# Side-chain swaps in a helical minibinder against YuzD

The starting design is an 81-residue minibinder that rests its second and third helices against YuzD, a putative disulfide oxidoreductase from Sporolactobacillaceae. All structures and all shifts in binding described here come from computation, and none has been checked by experiment.

Target sequence: MRLTVYGADVPCPSCIHSPSSIETMEWLDAAIKRKFPNAPIEVQYVDIYHPLTEEDHYFTEKILKDEYFYPLVVASGQVIAEGDPRLKTIFQFLSEQGVAKAE

Starting binder sequence: SILRRMIAAHERMRRELREMLRRGIGDREKVRKFLRAVQRVHGRVRELLAAGEPVEPASLHNIANVIHQSQRRIAKLRAAN

Co-folded model of the target and the binder:
């Protein structure tokens, strides 16, 4: 299973403690690997200005058209978190998909 | 509280977008779509307040970033023909 984090490195001078989209991806990746160490979960980052696949184009276009906020987390073709991705939400989704059973 | 101030900022943005629709400011379809996005995020922030649990500093910073993204988007929508 692959989780894709879509984001951008947009400077926010008044948000000095805000994680960037890629830092959010790295934090999620580390947390998922700790929670599900034996599950085949891959975390990927895609810059919204450099989509590679047709799926990437679909989701990055929606972000650029103001339909979703970044960082946007997508898995199995569906949006599972936007703007403030939380571990509780991600882990609940992964458990519902049967990932916890594979450990 | 910080969450109440964030909710107030979100409400002001929602009202601004609704006014833009009434007055025909910006591309109507784009404004409608962004209003729906703002409403989704608003609902999640209200759920955090209702839960009453401490909110992680990272979550507060992400919510602040969403407000910042929204302010920039509204300005862009107002400037578009």
């Amino acid at each position: 299973m692959r989780l894709t984090v879509y984001g951008a490195d947009v400077p926010c001078p008044s948000c000095i403690h805000s994680p960037s989209s890629i830092e959010t991806m790295e934090w999620l990746d580390a947390a998922i690997k700790r929670k599900f160490p034996n599950a085949p979960i891959e975390v990927q980052y895609v810059d919204i200005y450099h989509p590679l696949t047709e799926e990437d184009h679909y989701f990055t276009e929606k972000i650029l058209k103001d339909e979703y906020f970044y960082p946007l987390v997508v898995a199995s073709g569906q949006v599972i978190a936007e703007g403030d991705p939380r571990l509780k939400t991600i882990f609940q989704f992964l458990s519902e998909q049967g990932v916890a059973k594979a450990e | 509280s910080i969450l109440r101030r964030m909710i107030a900022a979100h409400e002001r943005m929602r009202r601004e977008l609704r006014e833009m629709l009434r007055r025909g400011i910006g591309d109507r379809e784009k404004v409608r779509k962004f209003l729906r996005a703002v409403q989704r995020v608003h609902g999640r922030v209200r759920e955090l307040l209702a839960a009453g649990e401490p909110v992680e500093p990272a979550s507060l910073h992400n919510i602040a970033n969403v407000i910042h993204q929204s302010q920039r988007r509204i300005a862009k929508l107002r400037a578009a023909n």

The binder mainly covers two target loops, one running from Asp66 to Tyr70 and the other around Gly83, Asp84 and Arg86. Binder Phe34, Val41, Val66 and Gln69 gather around target Phe69. Binder Ser59 and Asn62 form hydrogen bonds with target Asp84, while binder Lys33, Arg40 and Arg73 pair with target Glu67, Glu82 and Asp66, respectively. Each step makes one swap in the current lead, the best design so far, and is compared with it.

## 1. Arg72→Ser

Arg72→Ser, in helix 3, leaves the score about level, and the starting design remains the current lead. Neither side chain holds a lasting contact with the target, which probably explains the indifference. Binder His61 stops packing against target His17 at no apparent cost.

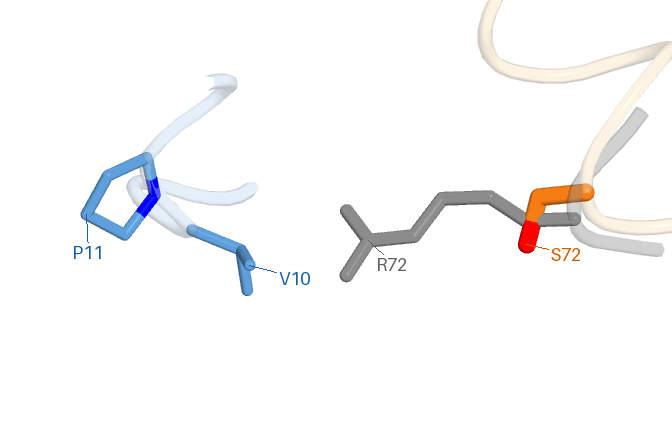
Arg72→Ser near target Val10 and Pro11, with the old side chain in gray, the new one in orange and target residues in blue. The close-ups each come from a single predicted structure, whose polar contacts are dashed; the text goes by what most predictions agree on, which may be fewer bonds.

## 2. Val41→Phe

With Val41→Phe in helix 2, the design is far superior by the score and becomes the current lead. Valine touches only target Phe69, whereas the larger ring reaches Gly83 as well and plausibly fills the space between the two loops.

The binder also shifts. Its Arg44 gains a salt bridge to target Asp84 and lies against Arg86, while its Lys33 and Arg40 lose their polar links to target Glu67. The benefit may come from this resettling as well as from the ring itself.

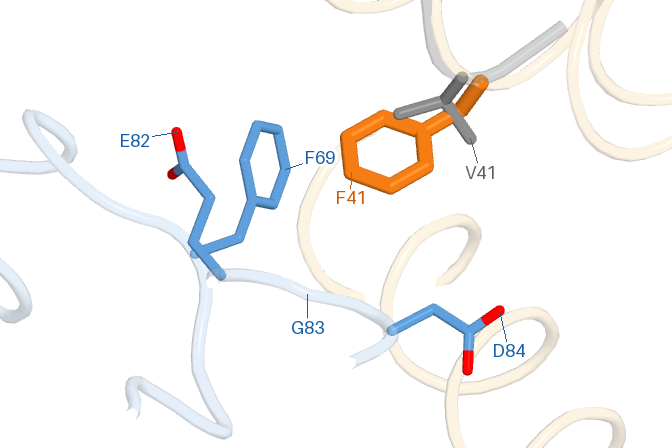
Val41→Phe beside target Phe69, Glu82, Gly83 and Asp84, with the old binder laid onto the new pose.

## 3. Arg73→Phe

The helix 3 swap Arg73→Phe is expected to hurt and is not kept. Arginine forms a salt bridge with target Asp66 and hydrogen bonds to the backbone of target Ile63 and Tyr68. Phenylalanine still touches Asp66 but can make none of these bonds. Binder Phe41 also loses its packing, and new contacts from binder Lys30 and Lys33 apparently fail to compensate.

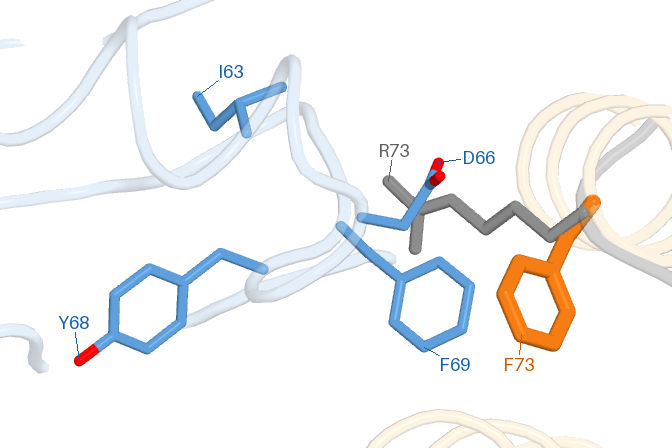
Arg73→Phe with target Ile63, Asp66, Tyr68 and Phe69.

## 4. Arg73→Asn

Arg73→Asn is inferior by the score, so arginine stays. Asparagine rests against target Asp66 without the salt bridge or backbone bonds, and binder Asn65 loses contact with target Tyr70. Polarity alone seems insufficient at a site that suits arginine's reach and charge.

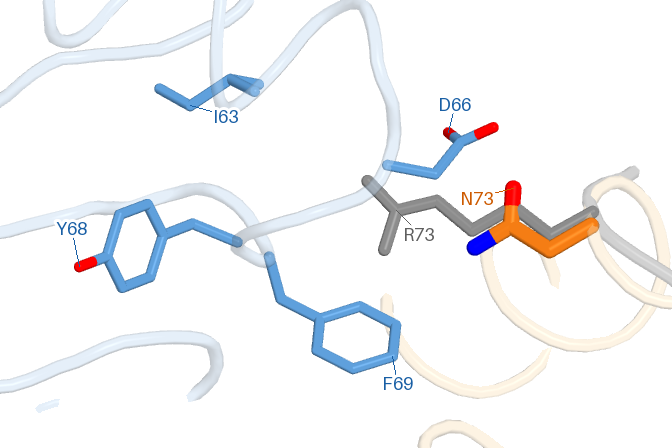
Arg73→Asn with target Ile63, Asp66, Tyr68 and Phe69.

## 5. Ile63→Leu

Ile63→Leu, in the binder's helix 3, is expected to help and is carried forward. Both isomers lie against target Asp84, and binder Arg73 moves a backbone hydrogen bond from target Ile63 to Asp66. These contacts do not clearly explain the gain. Leucine generally suits a helix better than β-branched isoleucine, which may contribute.

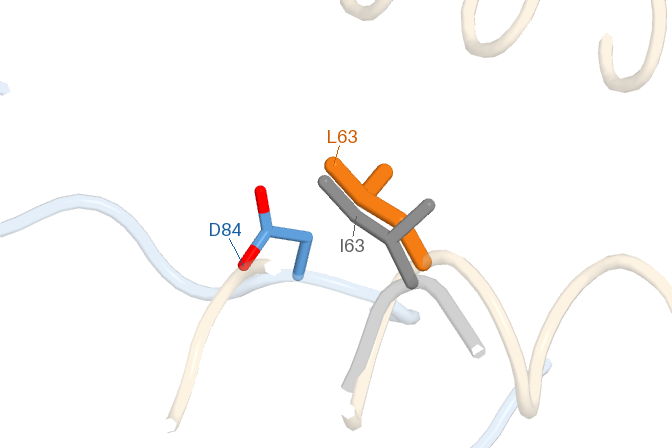
Binder Ile63→Leu beside target Asp84.

## 6. Arg44→Lys

The score ranks Arg44→Lys, in helix 2, as inferior, and the swap is dropped. Arginine makes a salt bridge with target Asp84 and lies against target Arg86 despite their like charges. Lysine keeps the charge but has no stable partner, although binder Ser59 gains a hydrogen bond to Arg86. The flat guanidinium group, able both to stack and to bind a carboxylate, is probably what matters.

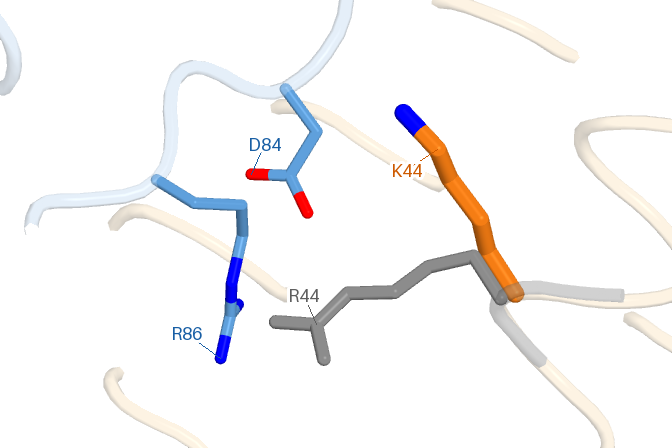
Arg44→Lys with target Asp84 and Arg86.

## 7. Leu63→Phe

Leu63→Phe is expected to hurt greatly, and leucine is retained. The ring still meets target Asp84, but binder Ser59 loses its hydrogen bond to that residue and binder Asn62 no longer packs against it. Binder Arg73 also loses its bond to the backbone of target Asp66. The extra bulk appears to unsettle neighboring contacts.

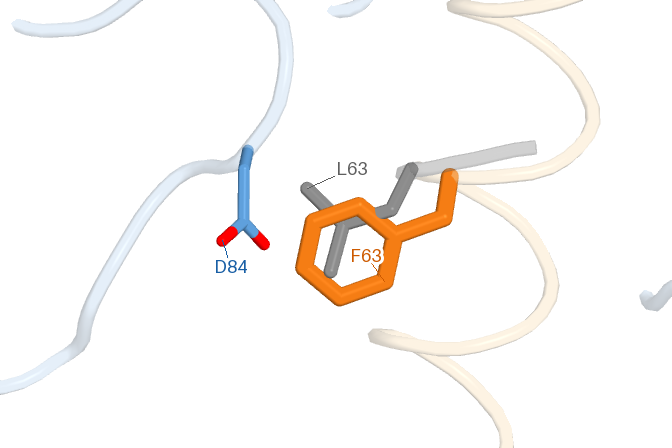
Leu63→Phe beside target Asp84.

## 8. Ala58→Val

Ala58→Val, early in helix 3, is superior by the score and joins the current lead. Alanine only grazes target Thr24, while valine nestles against Glu23, Thr24 and Trp27 on a target helix. Two hydrogen bonds also appear, from binder His61 to target Glu23 and from binder Asn62 to target Ser20, though His61 leaves target Pro19. A little more nonpolar volume seems to seat this end of the helix.

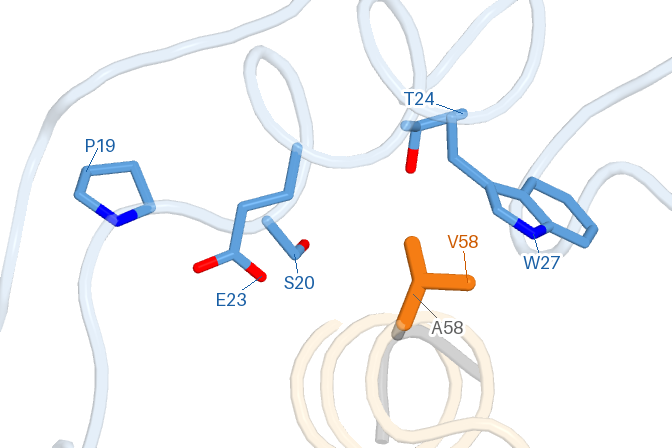
Ala58→Val with target Pro19, Ser20, Glu23, Thr24 and Trp27.

## 9. Lys76→Tyr

Near the far end of helix 3, Lys76→Tyr gives a design that is inferior by the score and is set aside. Lysine supplies a second salt bridge to target Asp66, alongside binder Arg73. Tyrosine finds no lasting contact, so the missing charge pair is the likely cause.

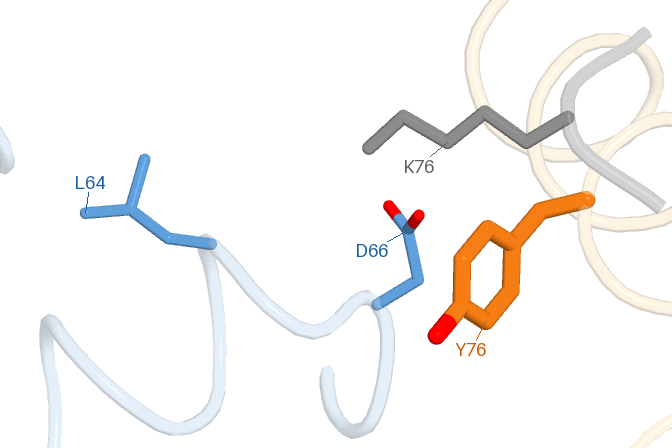
Lys76→Tyr near target Leu64 and Asp66.

## 10. Leu63→Tyr

Leu63→Tyr is expected to hurt, leaving the current lead unchanged. Tyrosine keeps the contact with target Asp84 and adds a hydrogen bond to it. However, binder Ser59, His61 and Asn62 lose their bonds to target Asp84, Glu23 and Ser20, respectively. As with phenylalanine, an aromatic ring here seems to cost its neighbors more than it contributes.

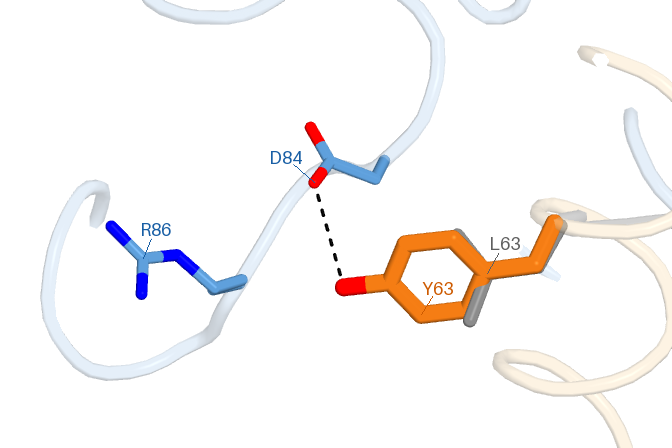
Leu63→Tyr with target Asp84 and Arg86.

## 11. Ser59→Val

Ser59→Val, in helix 3, makes little difference to the score and is not adopted. Serine's hydrogen bond to target Asp84 gives way to nonpolar contact with target Trp27. Binder Phe41 and Arg44 now pack against Asp84, while Asn62 ceases to. The gains and losses may roughly cancel.

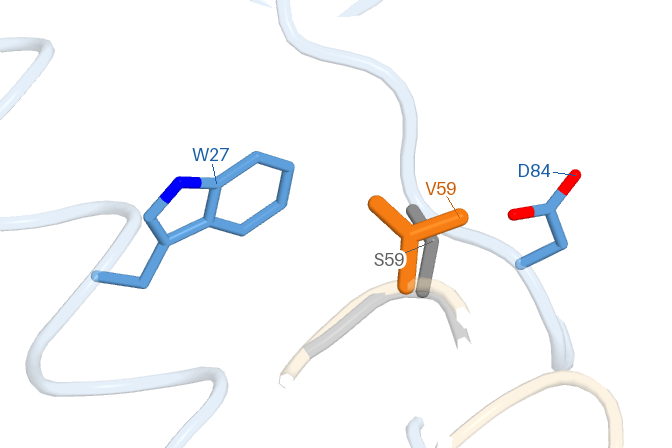
Ser59→Val with target Trp27 and Asp84.

## 12. Phe41→His

By the score, Phe41→His is inferior, and phenylalanine stays. Histidine keeps the contact with target Phe69 but not Gly83, and the salt bridge from binder Arg44 to target Asp84 disappears. Both lost contacts arrived with Phe41, suggesting that a smaller, more polar ring cannot support the same arrangement.

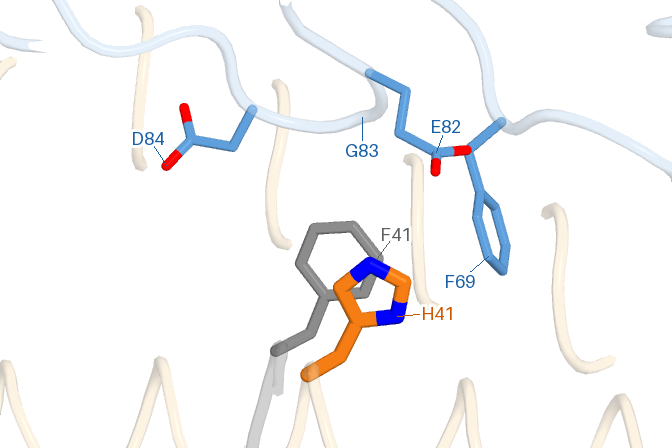
Phe41→His beside target Phe69, Glu82, Gly83 and Asp84.

## 13. Gln69→Tyr

Gln69→Tyr, in the binder's helix 3, is far inferior by the score and is discarded. Glutamine lies against target Phe69 and Tyr70 and hydrogen bonds to the Tyr70 backbone. Tyrosine still touches Phe69 and bonds to target Asp66, but gives up Tyr70 entirely. Binder Arg73 also loses its hold on target Tyr68 and Phe69. The slimmer amide probably fits this loop in a way the rigid ring cannot.

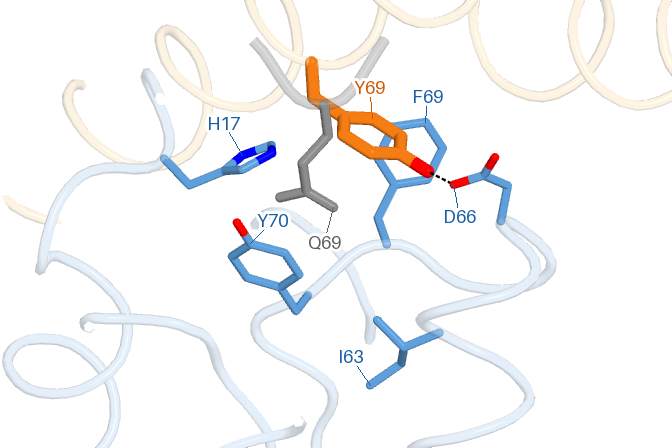
Binder Gln69→Tyr with target His17, Ile63, Asp66, Phe69 and Tyr70.

## 14. Arg40→Ser

The helix 2 swap Arg40→Ser is expected to be about neutral, and the current lead stands. The salt bridge to target Glu82 vanishes, and serine puts nothing in its place. This charge pair thus appears to contribute little.

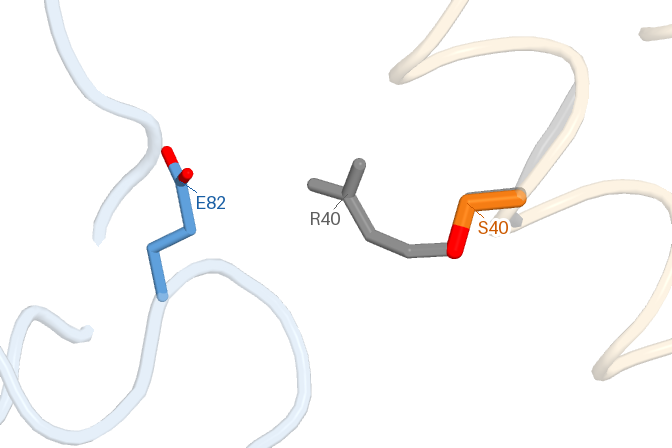
Arg40→Ser near target Glu82.

## 15. Arg73→Phe

Arg73→Phe, now made in a lead carrying Leu63 and Val58, is expected to hurt severely and is again rejected. Here arginine pairs with target Asp66, bonds to the backbone of Asp66 and Tyr68, and touches target Phe69. Phenylalanine retains only packing against Asp66, and the binder shifts on the target. The penalty is larger than in step 3, perhaps because this lead depends more on the arginine to hold its position.

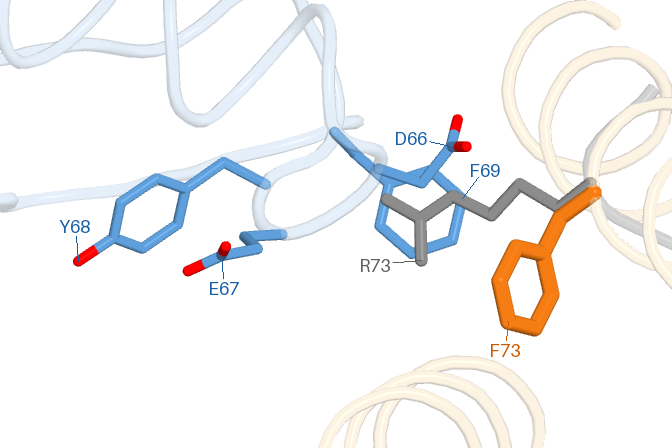
Arg73→Phe with target Asp66, Glu67, Tyr68 and Phe69.

## 16. Asn62→Tyr

Asn62→Tyr, in helix 3, proves far inferior by the score and is not kept. Asparagine hydrogen bonds to target Ser20 and Thr24 while touching Pro71 and Asp84. Tyrosine keeps Thr24 and Pro71 and adds Pro19, Trp27 and Pro85, but loses Ser20 and Asp84. The binder moves, its Val58 and His61 losing contacts with target Glu23 and its Ser59 the bond to Asp84. The ring is probably too large to fit without displacing the helix.

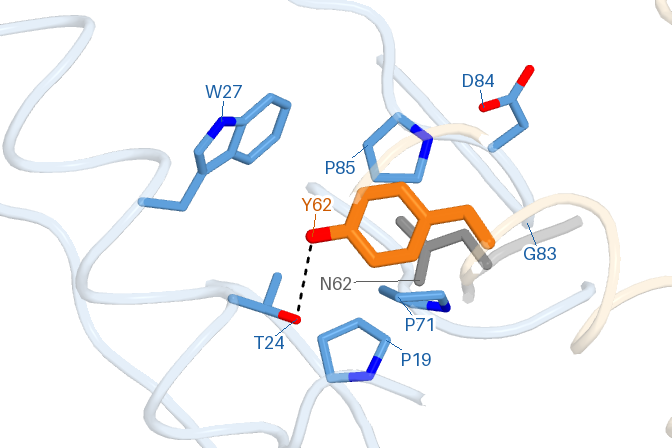
Asn62→Tyr among target Pro19, Thr24, Trp27, Pro71, Asp84 and Pro85.

## 17. Ser70→Asn

The score is essentially unmoved by Ser70→Asn in helix 3, so serine remains. Asparagine makes fuller contact with target Phe69, which serine only brushes, but binder Phe34 exchanges Phe69 for target Asp66. One contact may simply replace another.

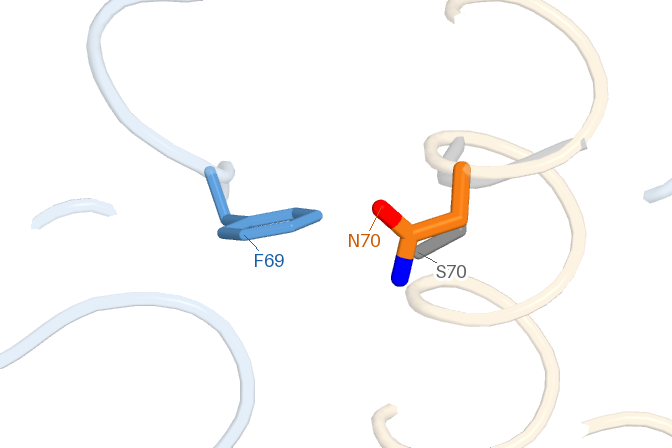
Binder Ser70→Asn beside target Phe69.

## 18. Glu56→Phe

Glu56→Phe, in the loop before helix 3, scores on a par with the current lead and is not taken up. Both side chains lie against target Trp27, and phenylalanine also reaches target Leu87. The contacts do not show why the added packing brings no gain.

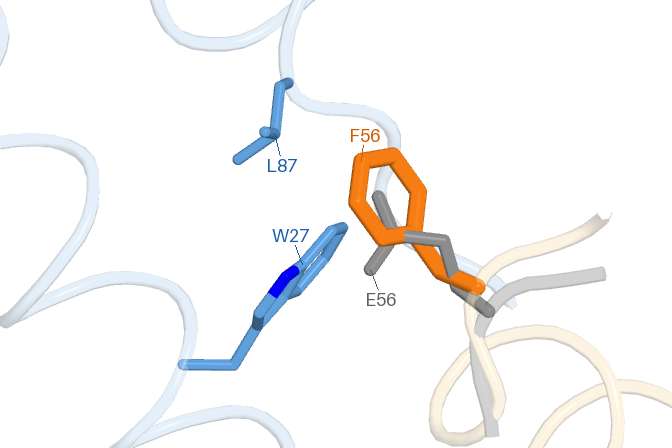
Glu56→Phe with target Trp27 and Leu87.

## The final design and what the target favors

The best design is the one from step 8, which carries Val41→Phe, Ile63→Leu and Ala58→Val. It is far superior to the start by the score, and its interface is predicted with confidence.

Final binder sequence: SILRRMIAAHERMRRELREMLRRGIGDREKVRKFLRAVQRFHGRVRELLAAGEPVEPVSLHNLANVIHQSQRRIAKLRAAN

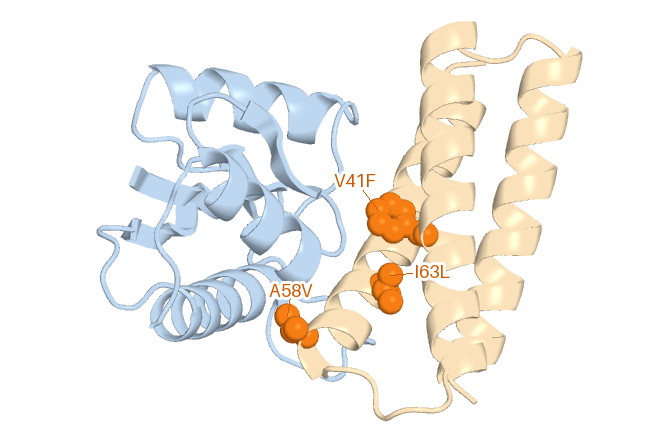
The final complex, with the target in pale blue, the binder in pale orange and the side chains that differ from the start as orange spheres.

The predictions favor nonpolar side chains sized to each site: phenylalanine at binder position 41 against target Phe69 and Gly83, valine at 58 against the target helix bearing Trp27, and leucine at 63 beside target Asp84.

They also favor specific polar residues. Binder Asn62 bonds to target Ser20 and Thr24, and binder Gln69 and Arg73 hold the backbone of the target loop from Asp66 to Tyr70. Binder Arg73 and Lys76 meet the charge of target Asp66, while target Asp84 is better served by arginine than lysine at binder position 44. Binder positions 40, 56, 59, 70 and 72 each tolerate the one swap tried.

The predictions argue against the aromatic replacements tried at binder positions 62, 63, 69, 73 and 76, a short neutral amide at 73, and histidine at 41. In these models, added bulk is favored where it extends packing from a small side chain, as at 41 and 58, and disfavored where it disrupts several hydrogen bonds along helix 3 or removes a salt bridge to target Asp66.